# Mutational analysis of a nanobody designed against an Acetobacter heme oxygenase

The target is a heme oxygenase from Acetobacter, an enzyme that opens the heme ring to produce biliverdin. The sequence used may represent one domain of the protein.

Target sequence: MTSLAAYKRYLASILALRGGVESCFQHISWPDFFEGWHPTTLLPVLNQDARDMAISPDVFSSVALPATISALMGMVYVVEGASLGAQILVKQASLLGLGEEFGARHLFVQSGSLDNWKVFLSLLDKTPAFDKEQAVDSARNLFCSALDAVKKVDAQQGLLHG

The binder is a 117-residue nanobody (VHH). Both chains are numbered sequentially, without an antibody numbering scheme.

Starting nanobody sequence: EVQLVESGGGLVQTGGSLRLSCTASGSILSFKMMGWYRQVPGTQYELVAGITRRGKLVYEDSVKGRFTISRDNAKNTLYLQMNSLKPEDTGMYYCAGRDKITDSMSWGQGTQVTVSS

Computed backbone of the complex, before any changes:
């Protein structure tokens, strides 16, 4: 059964990842072929959810600026692809009493961004000189950053309870 | 700004009950969510129970089935009924509300709950 404790661990981890990624996005020159499109941002509503749950994550993932357009596309793939499971997570959060007004705002934003994911897939098809290996390496590095954030959250919790 | 004042804390034996009250200096309808938070000495704050403006309820896993959050809008009061109390429930309990316009949190000064074995 999904518990409130498990949800808090998930929330701390995604906040750490999104803090790093969305800080990185503030410094990206988005390609012209995006025509003003940008990935979904979650950090403002994640901060509200964290305050509701009394979570004080002080560690953001270290996220490097992408060196190429292909690396950028790999990074955005991971970020936007997370919306695919959002409706399941919305239902699980609702069983815990969490929702759009309290503790789970970011999940409702994600579940509403599936159209943004479809637009991204069309941009991926238009990517000039696309290098799949660079995109995969970028995605792998972002997943590693997310795993490191989870390990840091777990270590802090063990120290506080130890 | 709306001020929150907790009351109803005290010393109680294991298995006992307490009812905490949180009285607001203005309308609690000005909050989009309210909750009870606690701090056990040497630990971080944790959410104990919450209630949204639409009446959705959330409970910390270890209090579910034992604690009940409720509110009385006419009296501008938030309640926490605590039953089957355990020593691990000992801590300082705070009432909090998130303003629906400013998104700022208002906190009370806290009330001590001590559960003896």
């Amino acid at each position: 059964m999904t518990s409130l404790a498990a949800y808090k661990r998930y929330l701390a981890s995604i906040l750490a990842l999104r803090g790093g990624v969305e800080s990185c996005f503030q410094h990206i020159s988005w390609p012209d072929f995006f025509e003003g499109w940008h990935p979904t941002t979650l950090l403002p509503v994640l901060n509200q959810d964290a305050r509701d749950m009394a979570i004080s994550p002080d560690v953001f993932s270290s996220v490097a600026l992408p060196a190429t357009i292909s690396a950028l596309m790999g990074m955005v793939y991971v970020v936007e692809g997370a919306s695919l499971g959002a409706q399941i997570l919305v239902k699980q959060a609702s069983l815990l009493g969490l929702g759009e007004e309290f503790g789970a705002r970011h999940l409702f934003v994600q579940s509403g961004s599936l159209d943004n994911w479809k637009v991204f897939l069309s941009l991926l098809d238009k990517t000039p000189a696309f290098d799949k290996e660079q995109a995969v390496d970028s995605a792998r590095n972002l997943f590693c950053s997310a795993l490191d954030a989870v390990k840091k959250v777990d270590a802090q919790q063990g120290l506080l309870h130890g | 700004e709306v001020q929150l004042v907790e009351s109803g804390g005290g010393l109680v034996q294991t298995g006992g009950s307490l009812r905490l009250s949180c009285t607001a200096s203005g309308s609690i309808l000005s909050f989009k969510m309210m909750g009870w938070y606690r701090q056990v000495p040497g630990t971080q704050y944790e959410l104990v129970a919450g209630i949204t403006r639409r009446g959705k309820l959330v409970y910390e896993d270890s209090v579910k089935g034992r604690f009940t959050i409720s509110r009385d809008n006419a009296k501008n009061t938030l309640y926490l009924q605590m039953n089957s109390l355990k020593p691990e429930d000992t801590g300082m309990y705070y009432c909090a509300g998130r303003d629906k316009i400013t998104d700022s949190m208002s906190w009370g000064q806290g009330t001590q709950v001590t559960v003896s074995s």

The site on the target is formed by helices and loops. It includes the hydrophobic residues L4, M53, L98 and F102, the acidic D52 and E101, and the basic R51 and R105. None of these nanobodies has been made or tested, and all structures and binding effects are computed. Each candidate is a single mutation of the current lead, the best design up to that point, and is compared with it.

## Candidate 1: T52V

Variant T52V gives a predicted loss of affinity. In the starting design, T52 of CDR2 hydrogen-bonds to target E101 and lies against target E101 and F102. Valine has nearly the same shape but lacks the hydroxyl, which may account for the loss. The variant cannot be placed reliably on the target, so its own contacts are unknown. The starting design remains the lead.

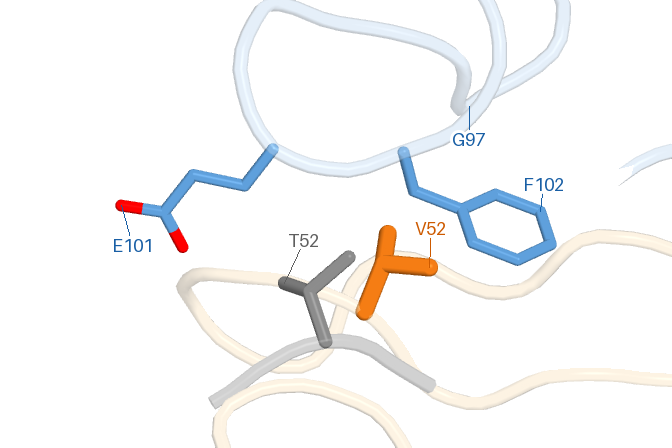
Close-up of T52V, with the old side chain in gray, the new one in orange and target G97, E101 and F102 in blue. In every panel, a dashed line is a polar contact in that particular model; a bond that most other predictions lack is treated as absent in the text.

## Candidate 2: R54M

For this binder, R54M is predicted to be binding-neutral. R54 in CDR2 rests against target E101 and forms a salt bridge with it, whereas the uncharged methionine only grazes that residue. The salt bridge therefore appears dispensable, perhaps because ion pairs near solvent often yield little net energy. The mutation is not kept.

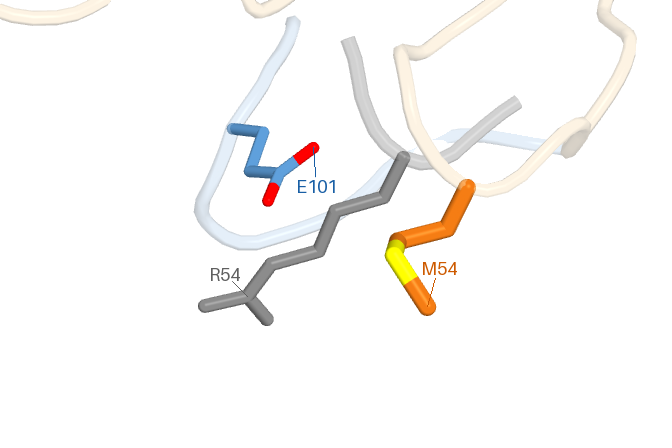
Close-up of R54M with target E101.

## Candidate 3: S104E

Looking at S104E, the predicted binding verdict is favorable. Neither serine nor glutamate at this CDR3 position makes a lasting contact with the target, so the contacts do not explain the gain. An effect on loop conformation or longer-range electrostatics is possible but unproven. S104E becomes the current lead.

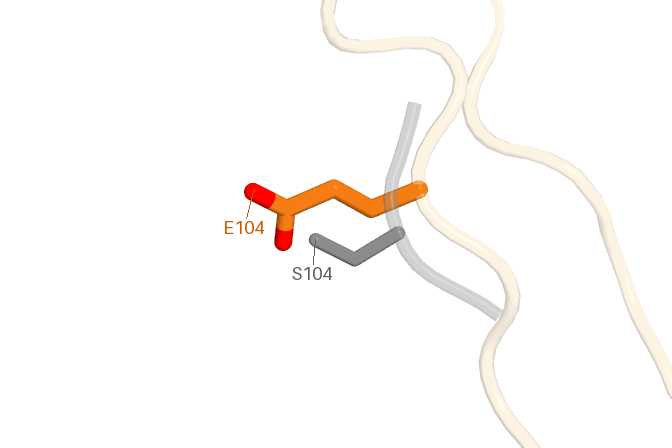
Close-up of S104E, with no target residue near enough to be drawn.

## Candidate 4: T52V in the S104E background

Variant T52V again lowers predicted affinity. In the model of this lead, binder T52 only brushes target E101 and F102, while valine settles against F102. Binder R53 gains packing and a salt bridge with target E101, and binder K56 loses a hydrogen bond to target S94.

The new contacts bring no net benefit. Because T52 shows no hydrogen bond in this lead, the loss may involve a rearrangement of CDR2 rather than one missing bond. Threonine is retained.

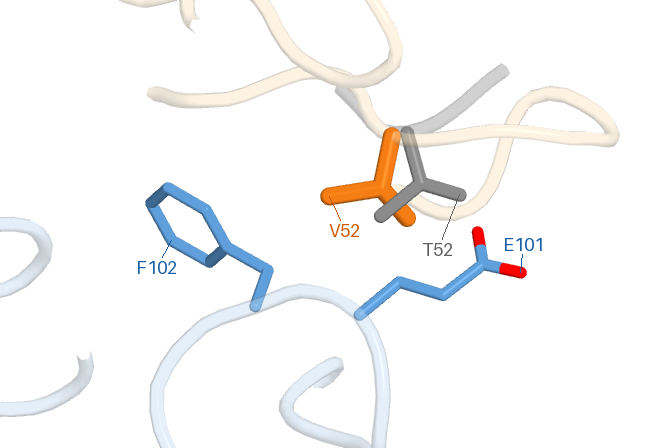
Close-up of T52V with target E101 and F102.

## Candidate 5: Y59P

For this binder, Y59P is predicted to hinder binding severely. Y59, at the end of CDR2, makes only marginal contact with target L4, and the proline variant has no dependable binding pose. Proline removes both the aromatic ring and a backbone NH, which could disturb the strand carrying the nearby binder residues V58 and D61. In the starting design, V58 packs against target L4, L98 and F102, and D61 hydrogen-bonds to the backbone of target L4 and A5. The mutation is discarded.

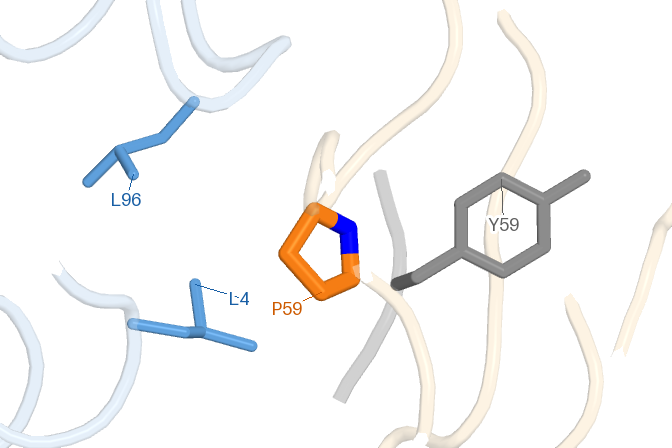
Close-up of Y59P, with the variant superposed on the earlier design's pose and target L4 and L96 shown.

## Candidate 6: K56Q

Looking at K56Q, the predicted effect on binding is neutral. K56 in CDR2 hydrogen-bonds to target S94 and lies against target G97. Glutamine gives up that bond and keeps only a light touch on G97, suggesting that neither the lysine's charge nor its bond contributes much. The lead is unchanged.

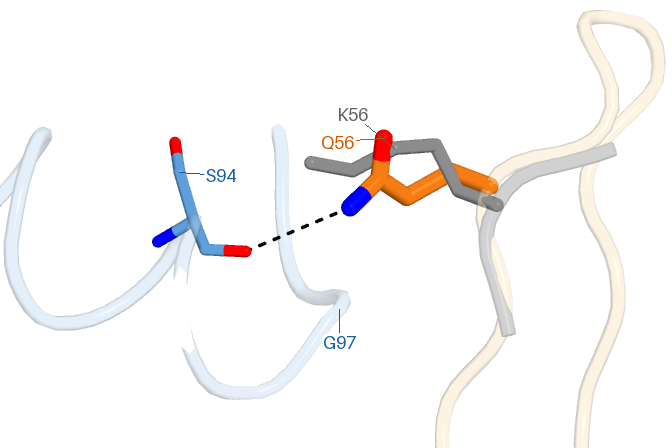
Close-up of K56Q with target S94 and G97.

## Candidate 7: R98E

Variant R98E gives a predicted gain in affinity. R98 in CDR3 forms a salt bridge with target D52 but sits near the like charges of target R51 and R105. Glutamate reverses this arrangement, pairing with both arginines while lying close to the acidic D52. Around it, binder Y37 gains packing against target D52, binder D103 gains a backbone hydrogen bond to target R51, and binder M105 comes to rest on R51.

The arginines seem to dominate the local electrostatics, so that complementing them outweighs repulsion from the aspartate. R98E/S104E becomes the current lead.

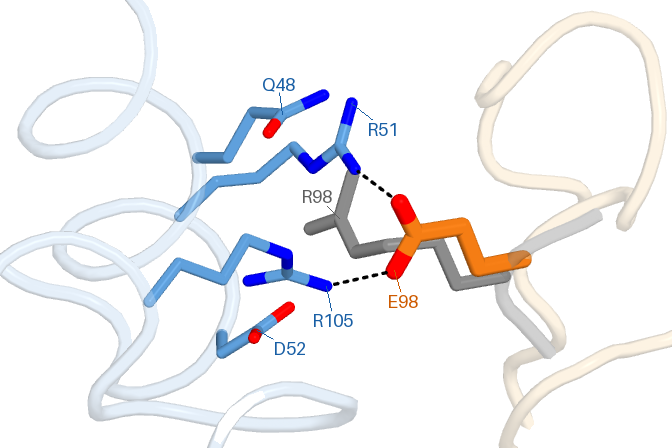
Close-up of R98E with target Q48, R51, D52 and R105.

## Candidate 8: M33A

For this binder, M33A is predicted to help binding. Position 33 in CDR1 packs against target F102 as either methionine or alanine, so the contacts alone do not explain the improvement. A methyl group may preserve the useful contact while avoiding the crowding or conformational cost of a long, flexible side chain. M33A/R98E/S104E becomes the current lead.

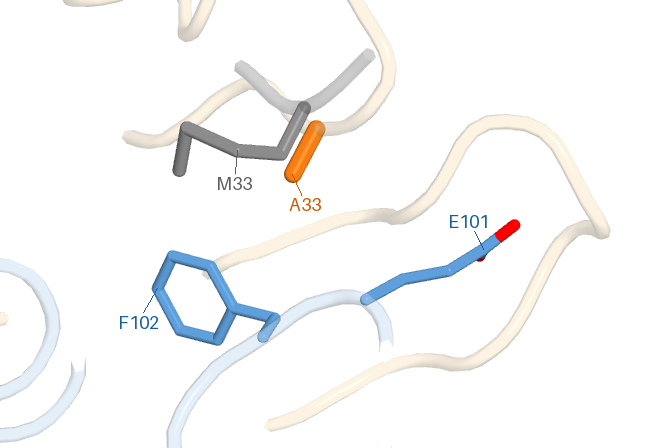
Close-up of M33A with target E101 and F102.

## Candidate 9: E98L

Looking at E98L, the predicted binding verdict is strongly unfavorable. Leucine cannot reproduce the salt bridges from binder E98 to target R51 and R105, and it only skims target R51 and D52. Binder Y37 also loses its packing on target D52, and binder T52 loses its hydrogen bond and packing with target E101. Binder D61 picks up a contact with target S3.

Together with R98E, this suggests that the benefit at position 98 comes from the negative charge itself, beyond simply removing the arginine. E98 is retained.

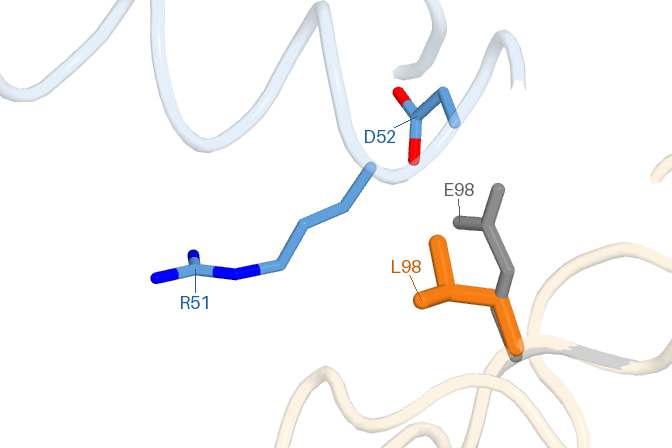
Close-up of E98L, with the old binder superposed on the new pose and target R51 and D52 shown.

## Candidate 10: T52V in the M33A/R98E/S104E background

Variant T52V here gives a large predicted loss of affinity. In this lead, binder T52 hydrogen-bonds to target E101 and packs against it. Valine contacts target F102 instead, and binder Y37 loses its packing on target D52. Hydrophobic contact with the phenylalanine appears to be a poor substitute for a hydroxyl beside the glutamate. The lead is unchanged.

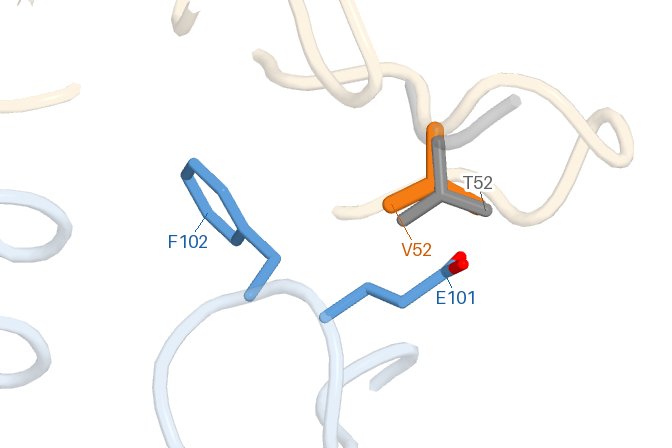
Close-up of T52V with target E101 and F102.

## Candidate 11: K56A

For this binder, K56A is expected to leave binding about the same. Binder K56 packs against target G97 in this lead, while alanine scarcely reaches it. As with glutamine, the result suggests that the lysine side chain adds little. The mutation is not carried forward.

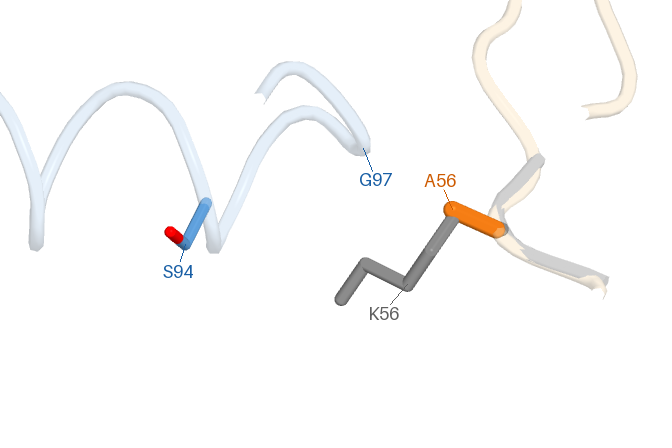
Close-up of K56A with target S94 and G97.

## Candidate 12: K56Y

Looking at K56Y, the predicted effect on binding is highly unfavorable. Tyrosine replaces the lysine's packing on target G97 with a glancing contact, and binder T52 loses both its hydrogen bond and its packing with target E101. Since glutamine and alanine are tolerated, removal of the lysine is an unlikely cause. The bulky, rigid ring more plausibly shifts CDR2 against the target. K56 is retained.

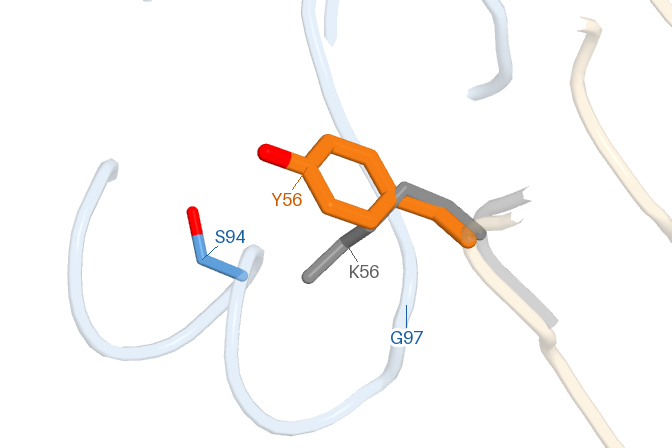
Close-up of K56Y with target S94 and G97.

## Candidate 13: L57I

Variant L57I is at parity with the current lead in predicted affinity. Both leucine and isoleucine at this CDR2 position make only faint contact with target L96 and G97. The exchange preserves size and hydrophobicity at the margin of the interface, consistent with the lack of effect. It is not adopted.

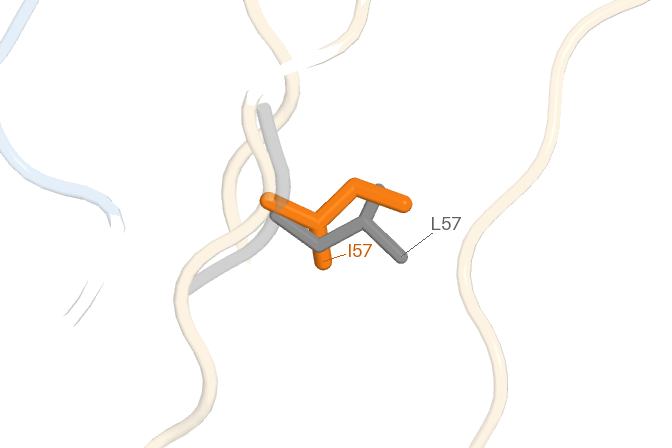
Close-up of L57I, with no target residue near enough to be drawn.

## Candidate 14: T52N

For this binder, T52N is predicted to weaken binding sharply. Asparagine could in principle replace the hydrogen bond from binder T52 to target E101, but the variant yields no trustworthy pose. Valine keeps threonine's shape without its polarity, and asparagine keeps polarity without the shape. That both fare worse suggests a need for the compact, branched side chain together with its hydroxyl. T52 stays.

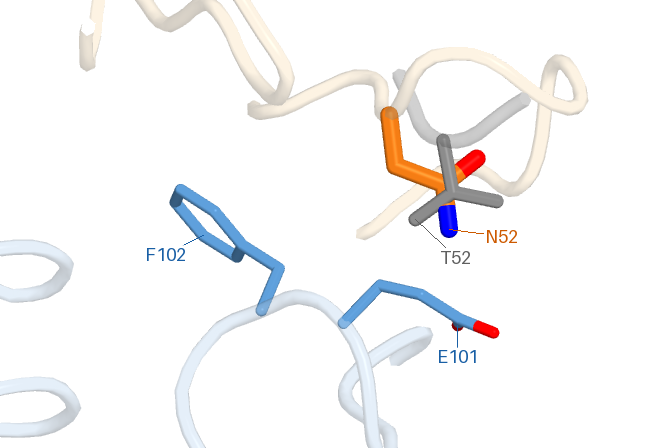
Close-up of T52N with target E101 and F102.

## Candidate 15: R54N

Looking at R54N, the predicted binding verdict is unfavorable. Asparagine gives up the salt bridge and packing of binder R54 with target E101, leaving only slight contact. Binder T52 also loses its hydrogen bond and packing with E101, and binder Y37 its packing on target D52.

Methionine lacks the salt bridge too and is tolerated in the starting design, so charge alone is an unlikely explanation. The shorter polar side chain may support the neighboring contacts less well. The mutation is discarded.

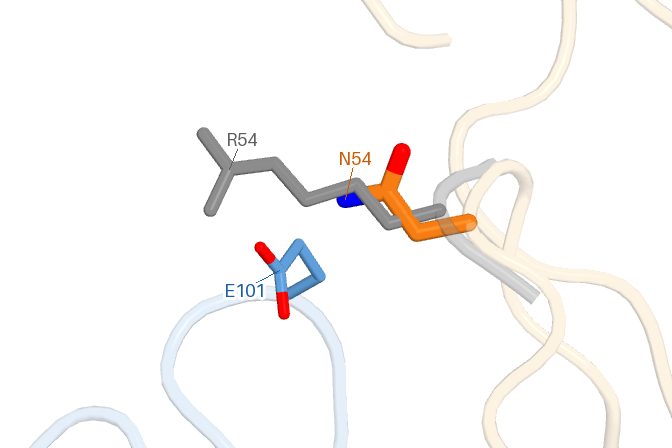
Close-up of R54N with target E101.

## Candidate 16: R54H

Variant R54H leaves predicted affinity essentially unchanged. Histidine replaces the arginine's salt bridge and packing with a hydrogen bond to target E101, while binder T52 loses its own hydrogen bond to that residue. The new bond may compensate by keeping the glutamate engaged with CDR2. The lead keeps R54.

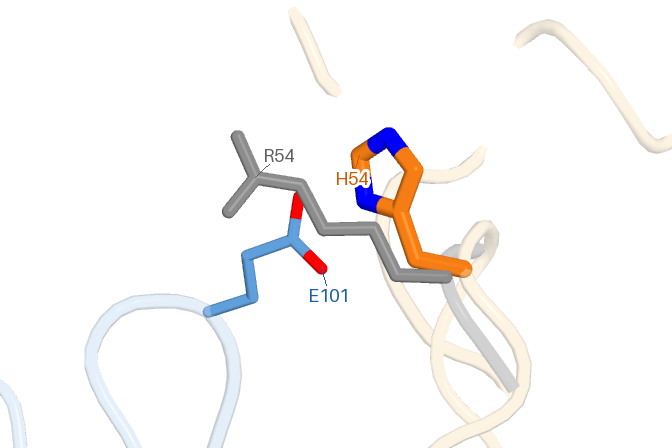
Close-up of R54H with target E101.

## Candidate 17: Y59G

For this binder, Y59G is predicted to hinder binding greatly. Binder Y59 has little contact with target L4, yet the glycine variant cannot be positioned on the target with confidence. Glycine loosens the backbone and proline restricts it, but both remove the ring and both are poor strand formers. The tyrosine therefore probably supports the nanobody's own structure. The mutation is not kept.

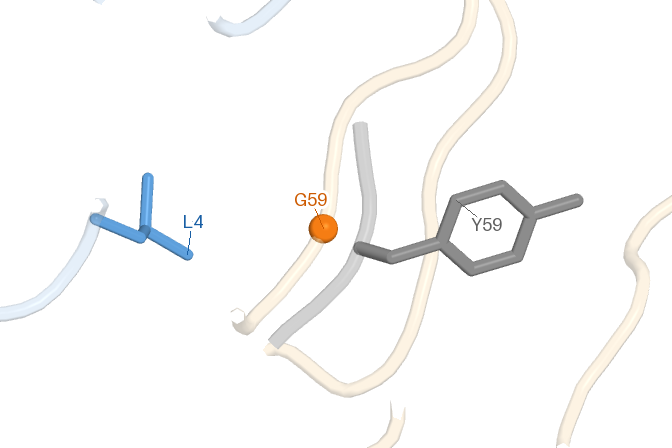
Close-up of Y59G, with the variant superposed on the earlier design's pose and target L4 shown.

## Final design: M33A/R98E/S104E

The best design overall is M33A/R98E/S104E. It is predicted to bind far better than the starting nanobody, and its interface is modelled with confidence.

Final nanobody sequence: EVQLVESGGGLVQTGGSLRLSCTASGSILSFKAMGWYRQVPGTQYELVAGITRRGKLVYEDSVKGRFTISRDNAKNTLYLQMNSLKPEDTGMYYCAGEDKITDEMSWGQGTQVTVSS

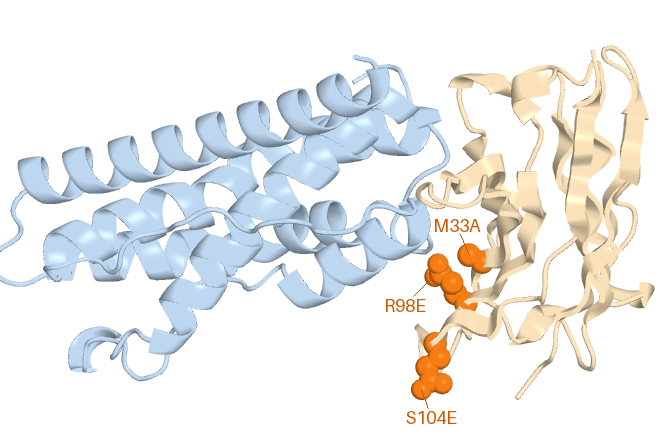
The whole final complex, with the target in pale blue, the binder in pale orange and the side chains that differ from the start as orange spheres.

## What the predictions favor against this target

At target R51 and R105, the predictions favor an acidic side chain at binder position 98, despite the nearby target D52. Arginine and leucine both do worse. Binder D103 and M105 also engage R51, with D103 hydrogen-bonding to target Q48 as well. Glutamate is preferred to serine at binder position 104, although it makes no steady contact.

At target E101, the preferred partner is threonine at binder position 52, where valine and asparagine should be avoided. Binder position 54 is more permissive, accepting arginine, histidine or methionine in the backgrounds tried, but losing predicted affinity with asparagine.

Beside target F102, a small alanine is favored over methionine at binder position 33. Binder L47 and V58 complete the hydrophobic contact, between them covering target L4, M53, L98 and F102. Framework residues also take part: Y37 and D61 hydrogen-bond to the target backbone, and E60 pairs with target K8 in the final model. These five positions are not varied here, so their importance is inferred from contacts alone.

At the margins, binder position 56 accepts lysine, glutamine or alanine, and position 57 accepts leucine or isoleucine. The predictions argue against a bulky tyrosine at 56, and against proline or glycine in place of Y59, which appears to matter despite its minimal contact with the target.